Q: The target is osmotically inducible protein OsmC: MADYRVETTRDGYRRWTARNDRGAEVRIAAADDDGAQPSFTPVELLLAAFGGCGGLVVDRTARAVEHDGLSITVESQEHPEDPSRVGTVRVTYSVDLPADANGGKAEEVFARAVRLTHERYCTVSRTVEHGVRVEAVLPSGETGFAAGPPLG

The starting minibinder is: SNFHFSDEDINAYFDKIEEAEDRGDFAEEDEIFDLMEAAYQVYKNGGSDEELEAAKDKLRAVLYQ

Predicted structure:
Amino acid sequence: MADYRVETTRDGYRRWTARNDRGAEVRIAAADDDGAQPSFTPVELLLAAFGGCGGLVVDRTARAVEHDGLSITVESQEHPEDPSRVGTVRVTYSVDLPADANGGKAEEVFARAVRLTHERYCTVSRTVEHGVRVEAVLPSGETGFAAGPPLG
Amino acid sequence: SNFHFSDEDINAYFDKIEEAEDRGDFAEEDEIFDLMEAAYQVYKNGGSDEELEAAKDKLRAVLYQ
Repeated sequence: MADYRVETTRDGYRRWTARNDRGAEVRIAAADDDGAQPSFTPVELLLAAFGGCGGLVVDRTARAVEHDGLSITVESQEHPEDPSRVGTVRVTYSVDLPADANGGKAEEVFARAVRLTHERYCTVSRTVEHGVRVEAVLPSGETGFAAGPPLG
Repeated sequence: SNFHFSDEDINAYFDKIEEAEDRGDFAEEDEIFDLMEAAYQVYKNGGSDEELEAAKDKLRAVLYQ
């Protein structure tokens, strides 16, 4: 797995743009932004990461069965005891499977591919499922906050 | 026809990529994915049944070694 780097800078009142080193950009604003420039909220970017990672991996794991029209809908629900946290991310796969592929077992093969995707290959899904250590580094270079499971 | 594999081949395929992932053998893992993709491309591009079976046999050679 590669190490990734994203730089996020302000480009307006309560508006930010994240950029990678390959020239891609995404606009970020709060949910109450007026929408003059289309943007994602930070939570919606988390959801998009699940959809993108799931899609990229399922293209490989489900190659054994011909499929078409794959779309992935990702939804979140607040944590029932803490509204400042996402409690559930639901990833829904919609796909057209040929009735006669793999001797009529296309749905079973696709289901195995999806399960393998989330158990093994979807870095985003696995990272959230297991938790991740977050460190906030201050301008001085000191760590001002750290939380999450240890690496060892 | 269609693009399909026997239950035995499907089980071997998933088992082999999981085993390669567990060992950290990413080269073998990528080889297995590439061989599956190569077979799919023969199918998608209208290859003969003989050409498709040959591509599947290359994959099987890795799955059952």

A: All structures and outcomes here are computed predictions, not measurements, and real binding may differ.

Q: The first round is E18->A + M36->Q. The binder's E18, in helix 1, touches the target's L116 and forms a salt bridge with R120; its M36, in helix 2, rests on target R63 and A64. Should this pair go into affinity maturation?

A: No; it seems to undermine predicted binding, so the starting design remains the template for further mutations. The variant cannot be placed reliably on the target, leaving no contacts to interpret.

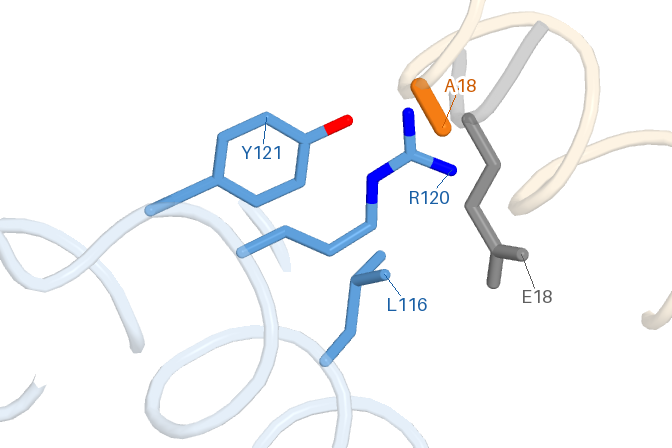
E18->A near target L116, R120 and Y121, with the old side chain gray, the new one orange and target residues blue. In every panel, a dashed line is a polar contact in that particular model; the text follows the consensus of the predictions, so the two can differ.

Q: Hypothetically, would M36->Q alone, replacing that methionine against target R63 and A64, make binding worse or better?

A: Worse, in the prediction, so M36 stays. Again no dependable binding arrangement emerges. A polar amide may be a poor substitute for methionine's flexible, nonpolar surface.

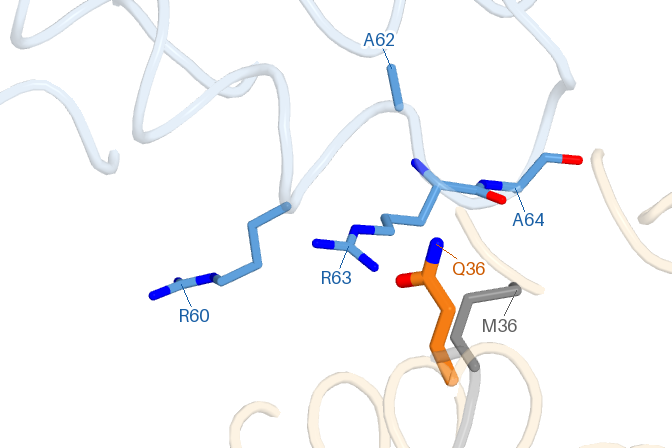
M36->Q beside target R60, A62, R63 and A64.

Q: The binder's loop residue F3 lies against target A64, while E18 meets target L116 and R120. Does F3->Y + E18->Y improve affinity?

A: Yes, predicted affinity improves greatly, and this becomes the template. Y3 hydrogen-bonds to the backbone of target R63 and touches E66. Y18 lies against target L116 and R120 and hydrogen-bonds to E119. Binder F5, I17 and E21 also gain contacts. Tyrosine may suit both sites by combining a broad ring with a hydroxyl, but this round cannot divide the credit.

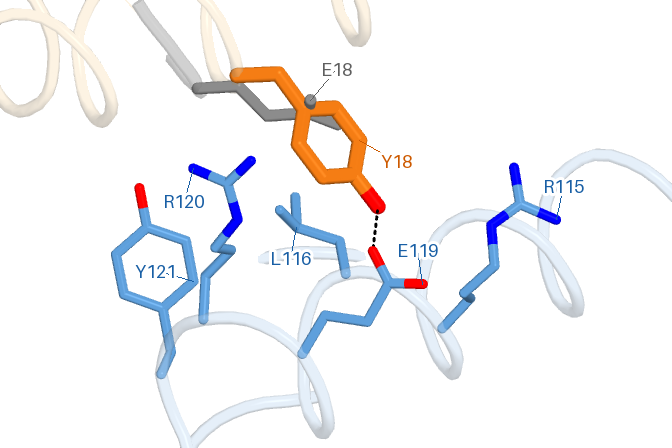
E18->Y among target L116, E119, R120 and Y121.

Q: N11, in binder helix 1, hydrogen-bonds to target R112. Briefly: N11->D and binding?

A: No appreciable predicted effect, and the template keeps N11. The aspartate forms a salt bridge with R112, perhaps worth no more than the hydrogen bond once the cost of shedding water is paid.

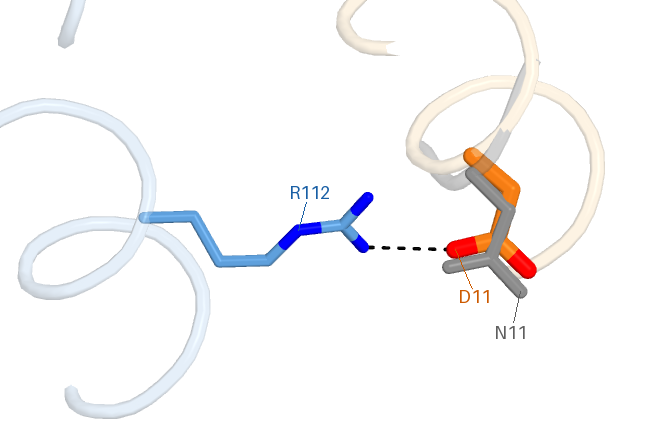
N11->D next to target R112.

Q: E37, in binder helix 2, leans on target R63 and pairs with its charge. Does binding get worse or better with E37->R?

A: Most likely neither, by the prediction, so E37 stays. The arginine still touches R63, now with like charges close together. New contacts from binder Y3, Y13 and Y40 may offset the repulsion, or the salt bridge may contribute little.

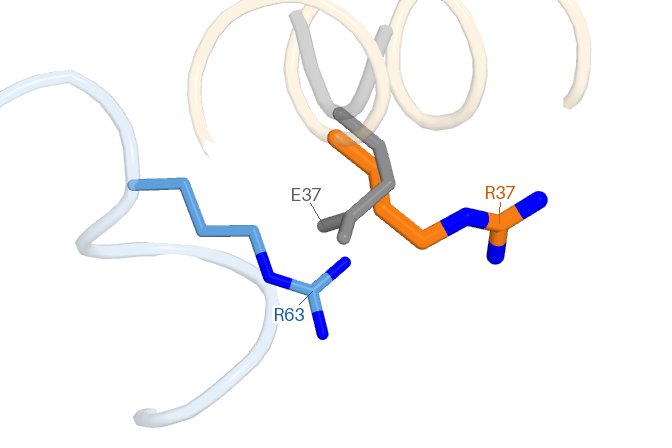
E37->R next to target R63.

Q: The binder's loop residue F5 sits against target A64. Should F5->I go into affinity maturation?

A: No; it seems to weaken modelled binding, and F5 is retained. Isoleucine only grazes target A64 and N102, although binder S1 and H4 pick up contacts. The shorter, branched side chain probably cannot cover what the ring does.

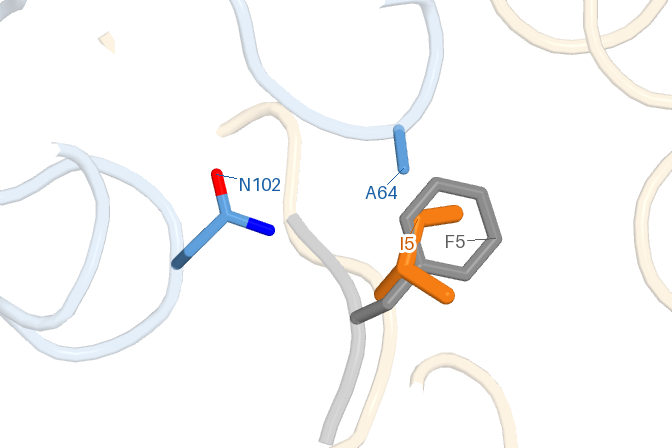
F5->I near target A64 and N102.

Q: Binder Y3 touches target E66 and hydrogen-bonds to the backbone of R63. Would Y3->R make binding worse or better?

A: Worse, as computed, so Y3 stays. Arginine finds no stable partner despite the nearby acidic E66. Binder H4 gains a contact with target N102, but F5 loses its hold on target A64. An aromatic ring here may help seat the whole loop.

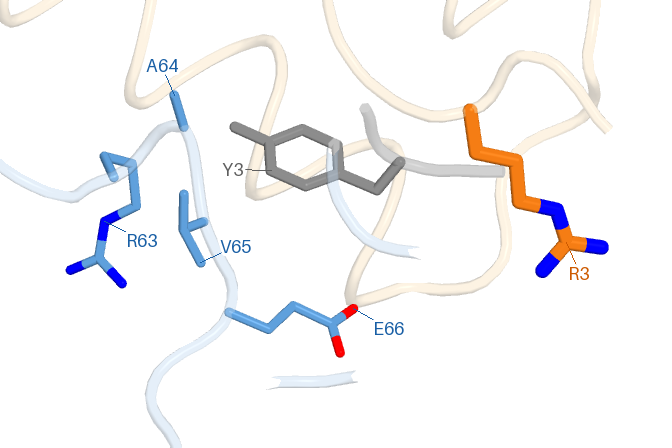
Y3->R alongside target R63, A64, V65 and E66.

Q: Binder Y18 covers target L116 and R120 and hydrogen-bonds to E119. Does the reversal Y18->E improve affinity?

A: No, predicted affinity drops sharply, and the template keeps Y18. Glutamate touches L116 and restores the salt bridge to R120, while binder E21 loses its contacts with that arginine. This isolates position 18 and suggests that a ring spanning the patch is worth much more than a charge pair.

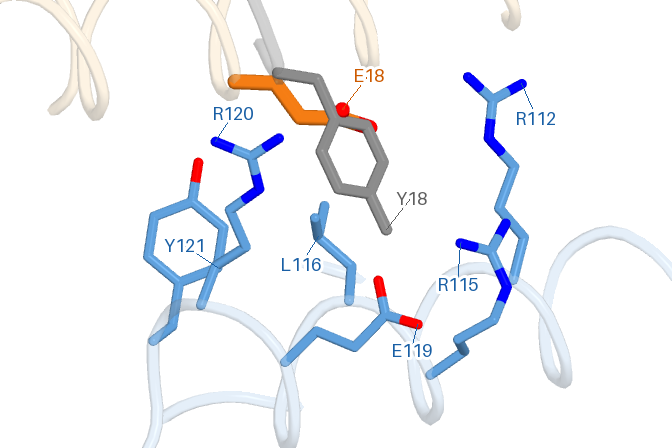
Y18->E among target L116, E119, R120 and Y121.

Q: E21, in binder helix 1, contacts target R120 and Y121, with a salt bridge to the former. Briefly: E21->F and binding?

A: It improves predicted binding and joins the template. F21 lies against both residues without the salt bridge, and binder Y3 gains contact with target A64. The tyrosine ring and the arginine's long side chain plausibly offer good surfaces for an aromatic partner.

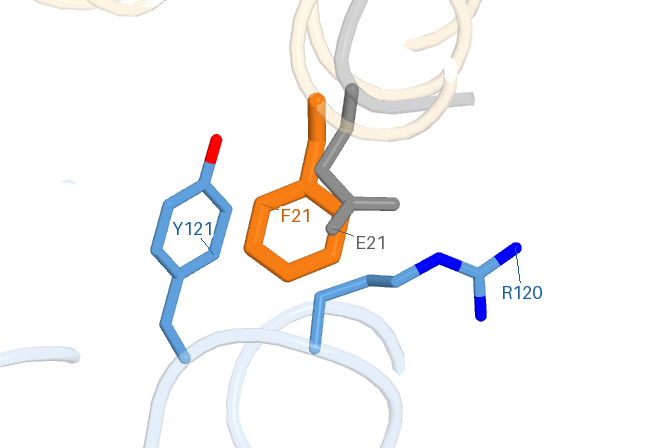
E21->F beside target R120 and Y121.

Q: A38, in binder helix 2, has no consistent contact with the target. Is binding worse or better with A38->E?

A: Most likely neither, as modelled, so A38 remains. Glutamate finds no lasting partner either, presumably because the position lies outside the interface.

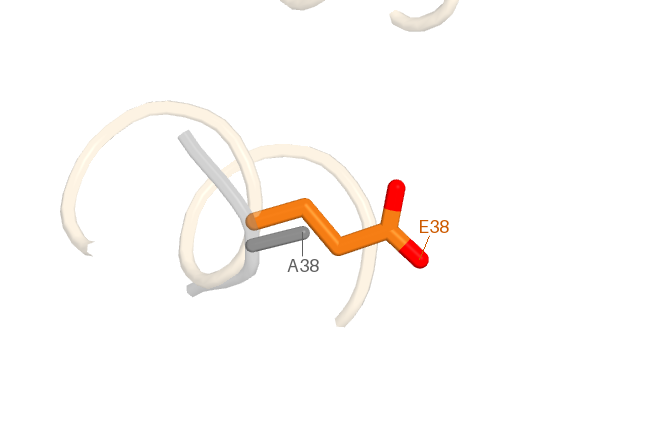
A38->E, with no target residue close enough to show.

Q: I17, in binder helix 1, rests on target L116 and Y121. Should I17->L go into affinity maturation?

A: Yes; it seems to boost predicted binding, and the template takes it. L17 keeps both contacts and adds a backbone hydrogen bond with Y121. Binder Y18 now presses against target E119 and F21 reaches target R126, although binder E29 loses its hydrogen bond to Y121. Leucine branches farther from the backbone, which may let the helix settle more comfortably.

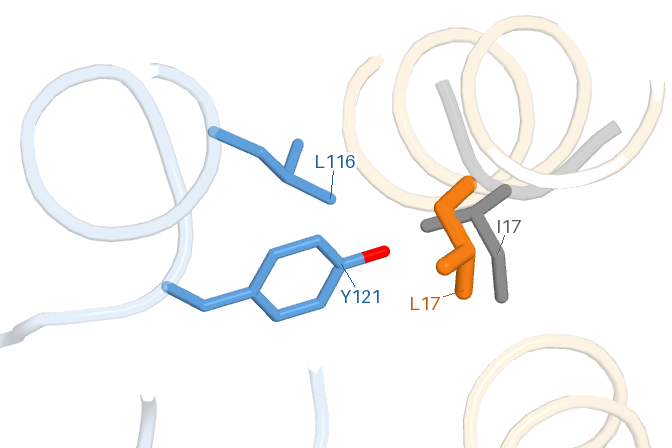
I17->L beside target L116 and Y121.

Q: In binder helix 2, E29 touches target Y121, and F33 touches target R60, T61 and Y121. Hypothetically, would E29->T + F33->M make binding worse or better?

A: Neither, in the prediction, and neither mutation is kept. Both new side chains meet Y121, and M33 retains R60 but not T61. They may preserve enough of the packing, though opposing effects could also cancel.

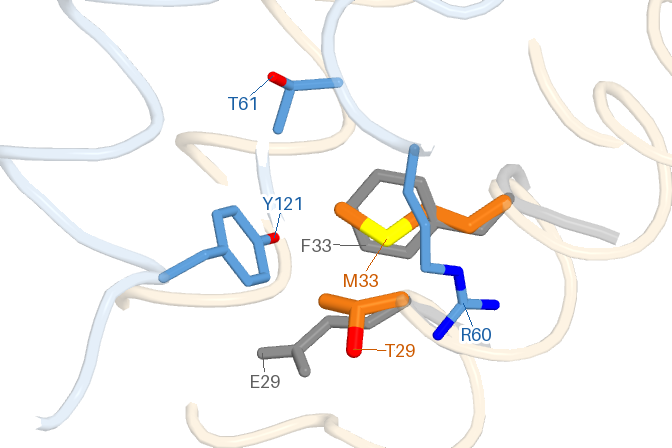
E29->T + F33->M near target R60, T61 and Y121.

Q: Binder Y18 now spans target L116, E119 and R120, and E29 still touches target Y121. Does Y18->E + E29->W improve affinity?

A: No, computed affinity falls steeply, so the template stands. E18 forms a salt bridge with R120 and a backbone hydrogen bond with Y121, and W29 touches Y121. However, binder L17 loses its L116 contact and its hydrogen bond. Given the earlier reversal, losing Y18 is the likely cause; the tryptophan's own effect is unknown.

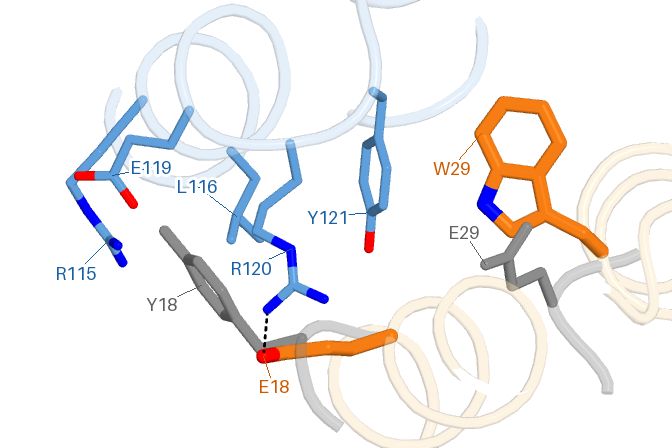
Y18->E + E29->W near target L116, E119, R120 and Y121.

Q: Y40, in binder helix 2, lies against target R63. Briefly: Y40->I and binding?

A: It severely impairs predicted binding, so Y40 stays. Isoleucine still touches R63, but binder Y43 loses its packing and hydrogen bond with target E66, and binder K44 loses its salt bridge to target D68. The tyrosine may hold this stretch of helix where those neighbors can reach their partners.

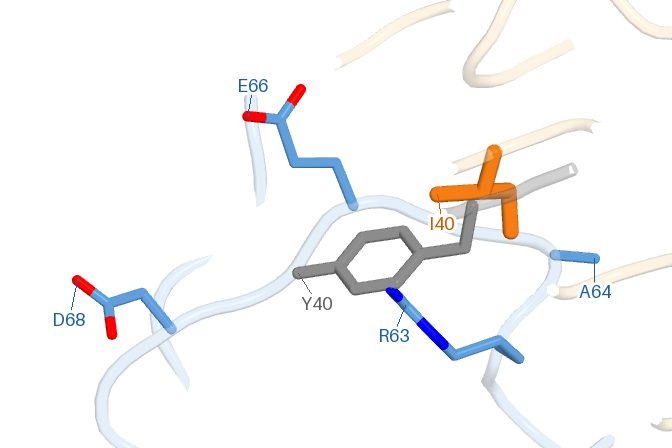
Y40->I near target R63, A64, E66 and D68.

Q: Y13, in binder helix 1, hydrogen-bonds to the backbone of target R60. Does binding get worse or better with Y13->F?

A: Most likely neither, as computed, and Y13 is retained. Without the hydroxyl, the ring only brushes target R60 and T61, which suggests that the hydrogen bond adds little.

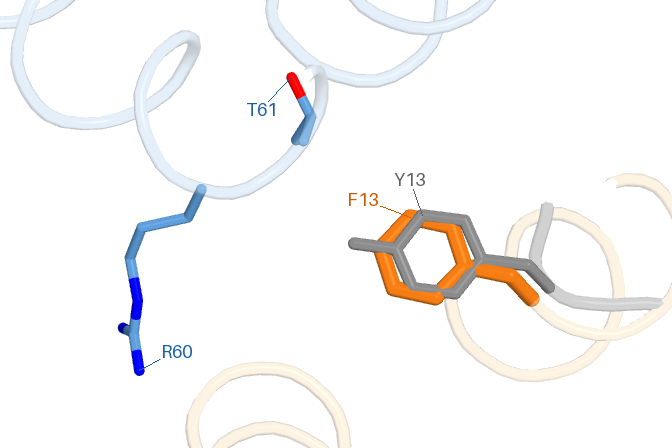
Y13->F beside target R60 and T61.

Q: D30, in binder helix 2, forms a salt bridge with target R60. Should D30->E go into affinity maturation?

A: Optional; predicted binding seems unaffected, and the template keeps D30. Glutamate makes the same bridge, its extra length probably absorbed by the flexible side chains.

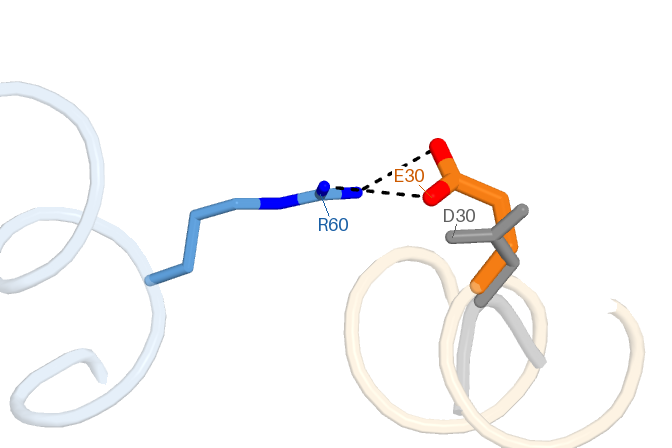
D30->E next to target R60.

Q: Which design is best overall?

A: The one carrying F3->Y + I17->L + E18->Y + E21->F. It has a confidently modelled interface and is predicted to bind far better than the starting design.

Its sequence is: SNYHFSDEDINAYFDKLYEAFDRGDFAEEDEIFDLMEAAYQVYKNGGSDEELEAAKDKLRAVLYQ

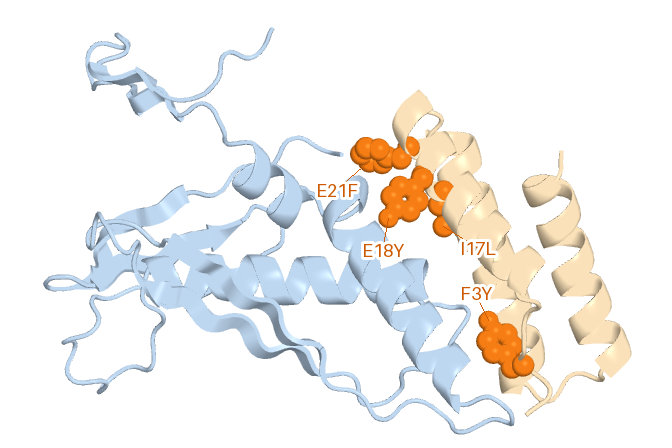
The final complex, with the target pale blue, the binder pale orange and the side chains that differ from the start as orange spheres.

Q: What does this target want from a binder?

A: The predictions favor nonpolar and aromatic coverage of target L116, R120 and Y121: leucine at binder position 17, phenylalanine at 21 and especially tyrosine at 18, which also hydrogen-bonds to target E119. Around target R63 and A64, they favor aromatic rings at binder positions 3 and 5, methionine at 36 and tyrosine at 40. Binder I10 and F14 add nonpolar contacts around target V109, though no round tests them.

The binder tolerates the substitutions tried at 11, 13, 30, 37 and 38, and at 29 and 33 together. The predictions argue against glutamate at 18, isoleucine at 40 or 5, arginine at 3 and glutamine at 36. Although this surface is rich in arginine, they favor rings over salt bridges at 18 and 21.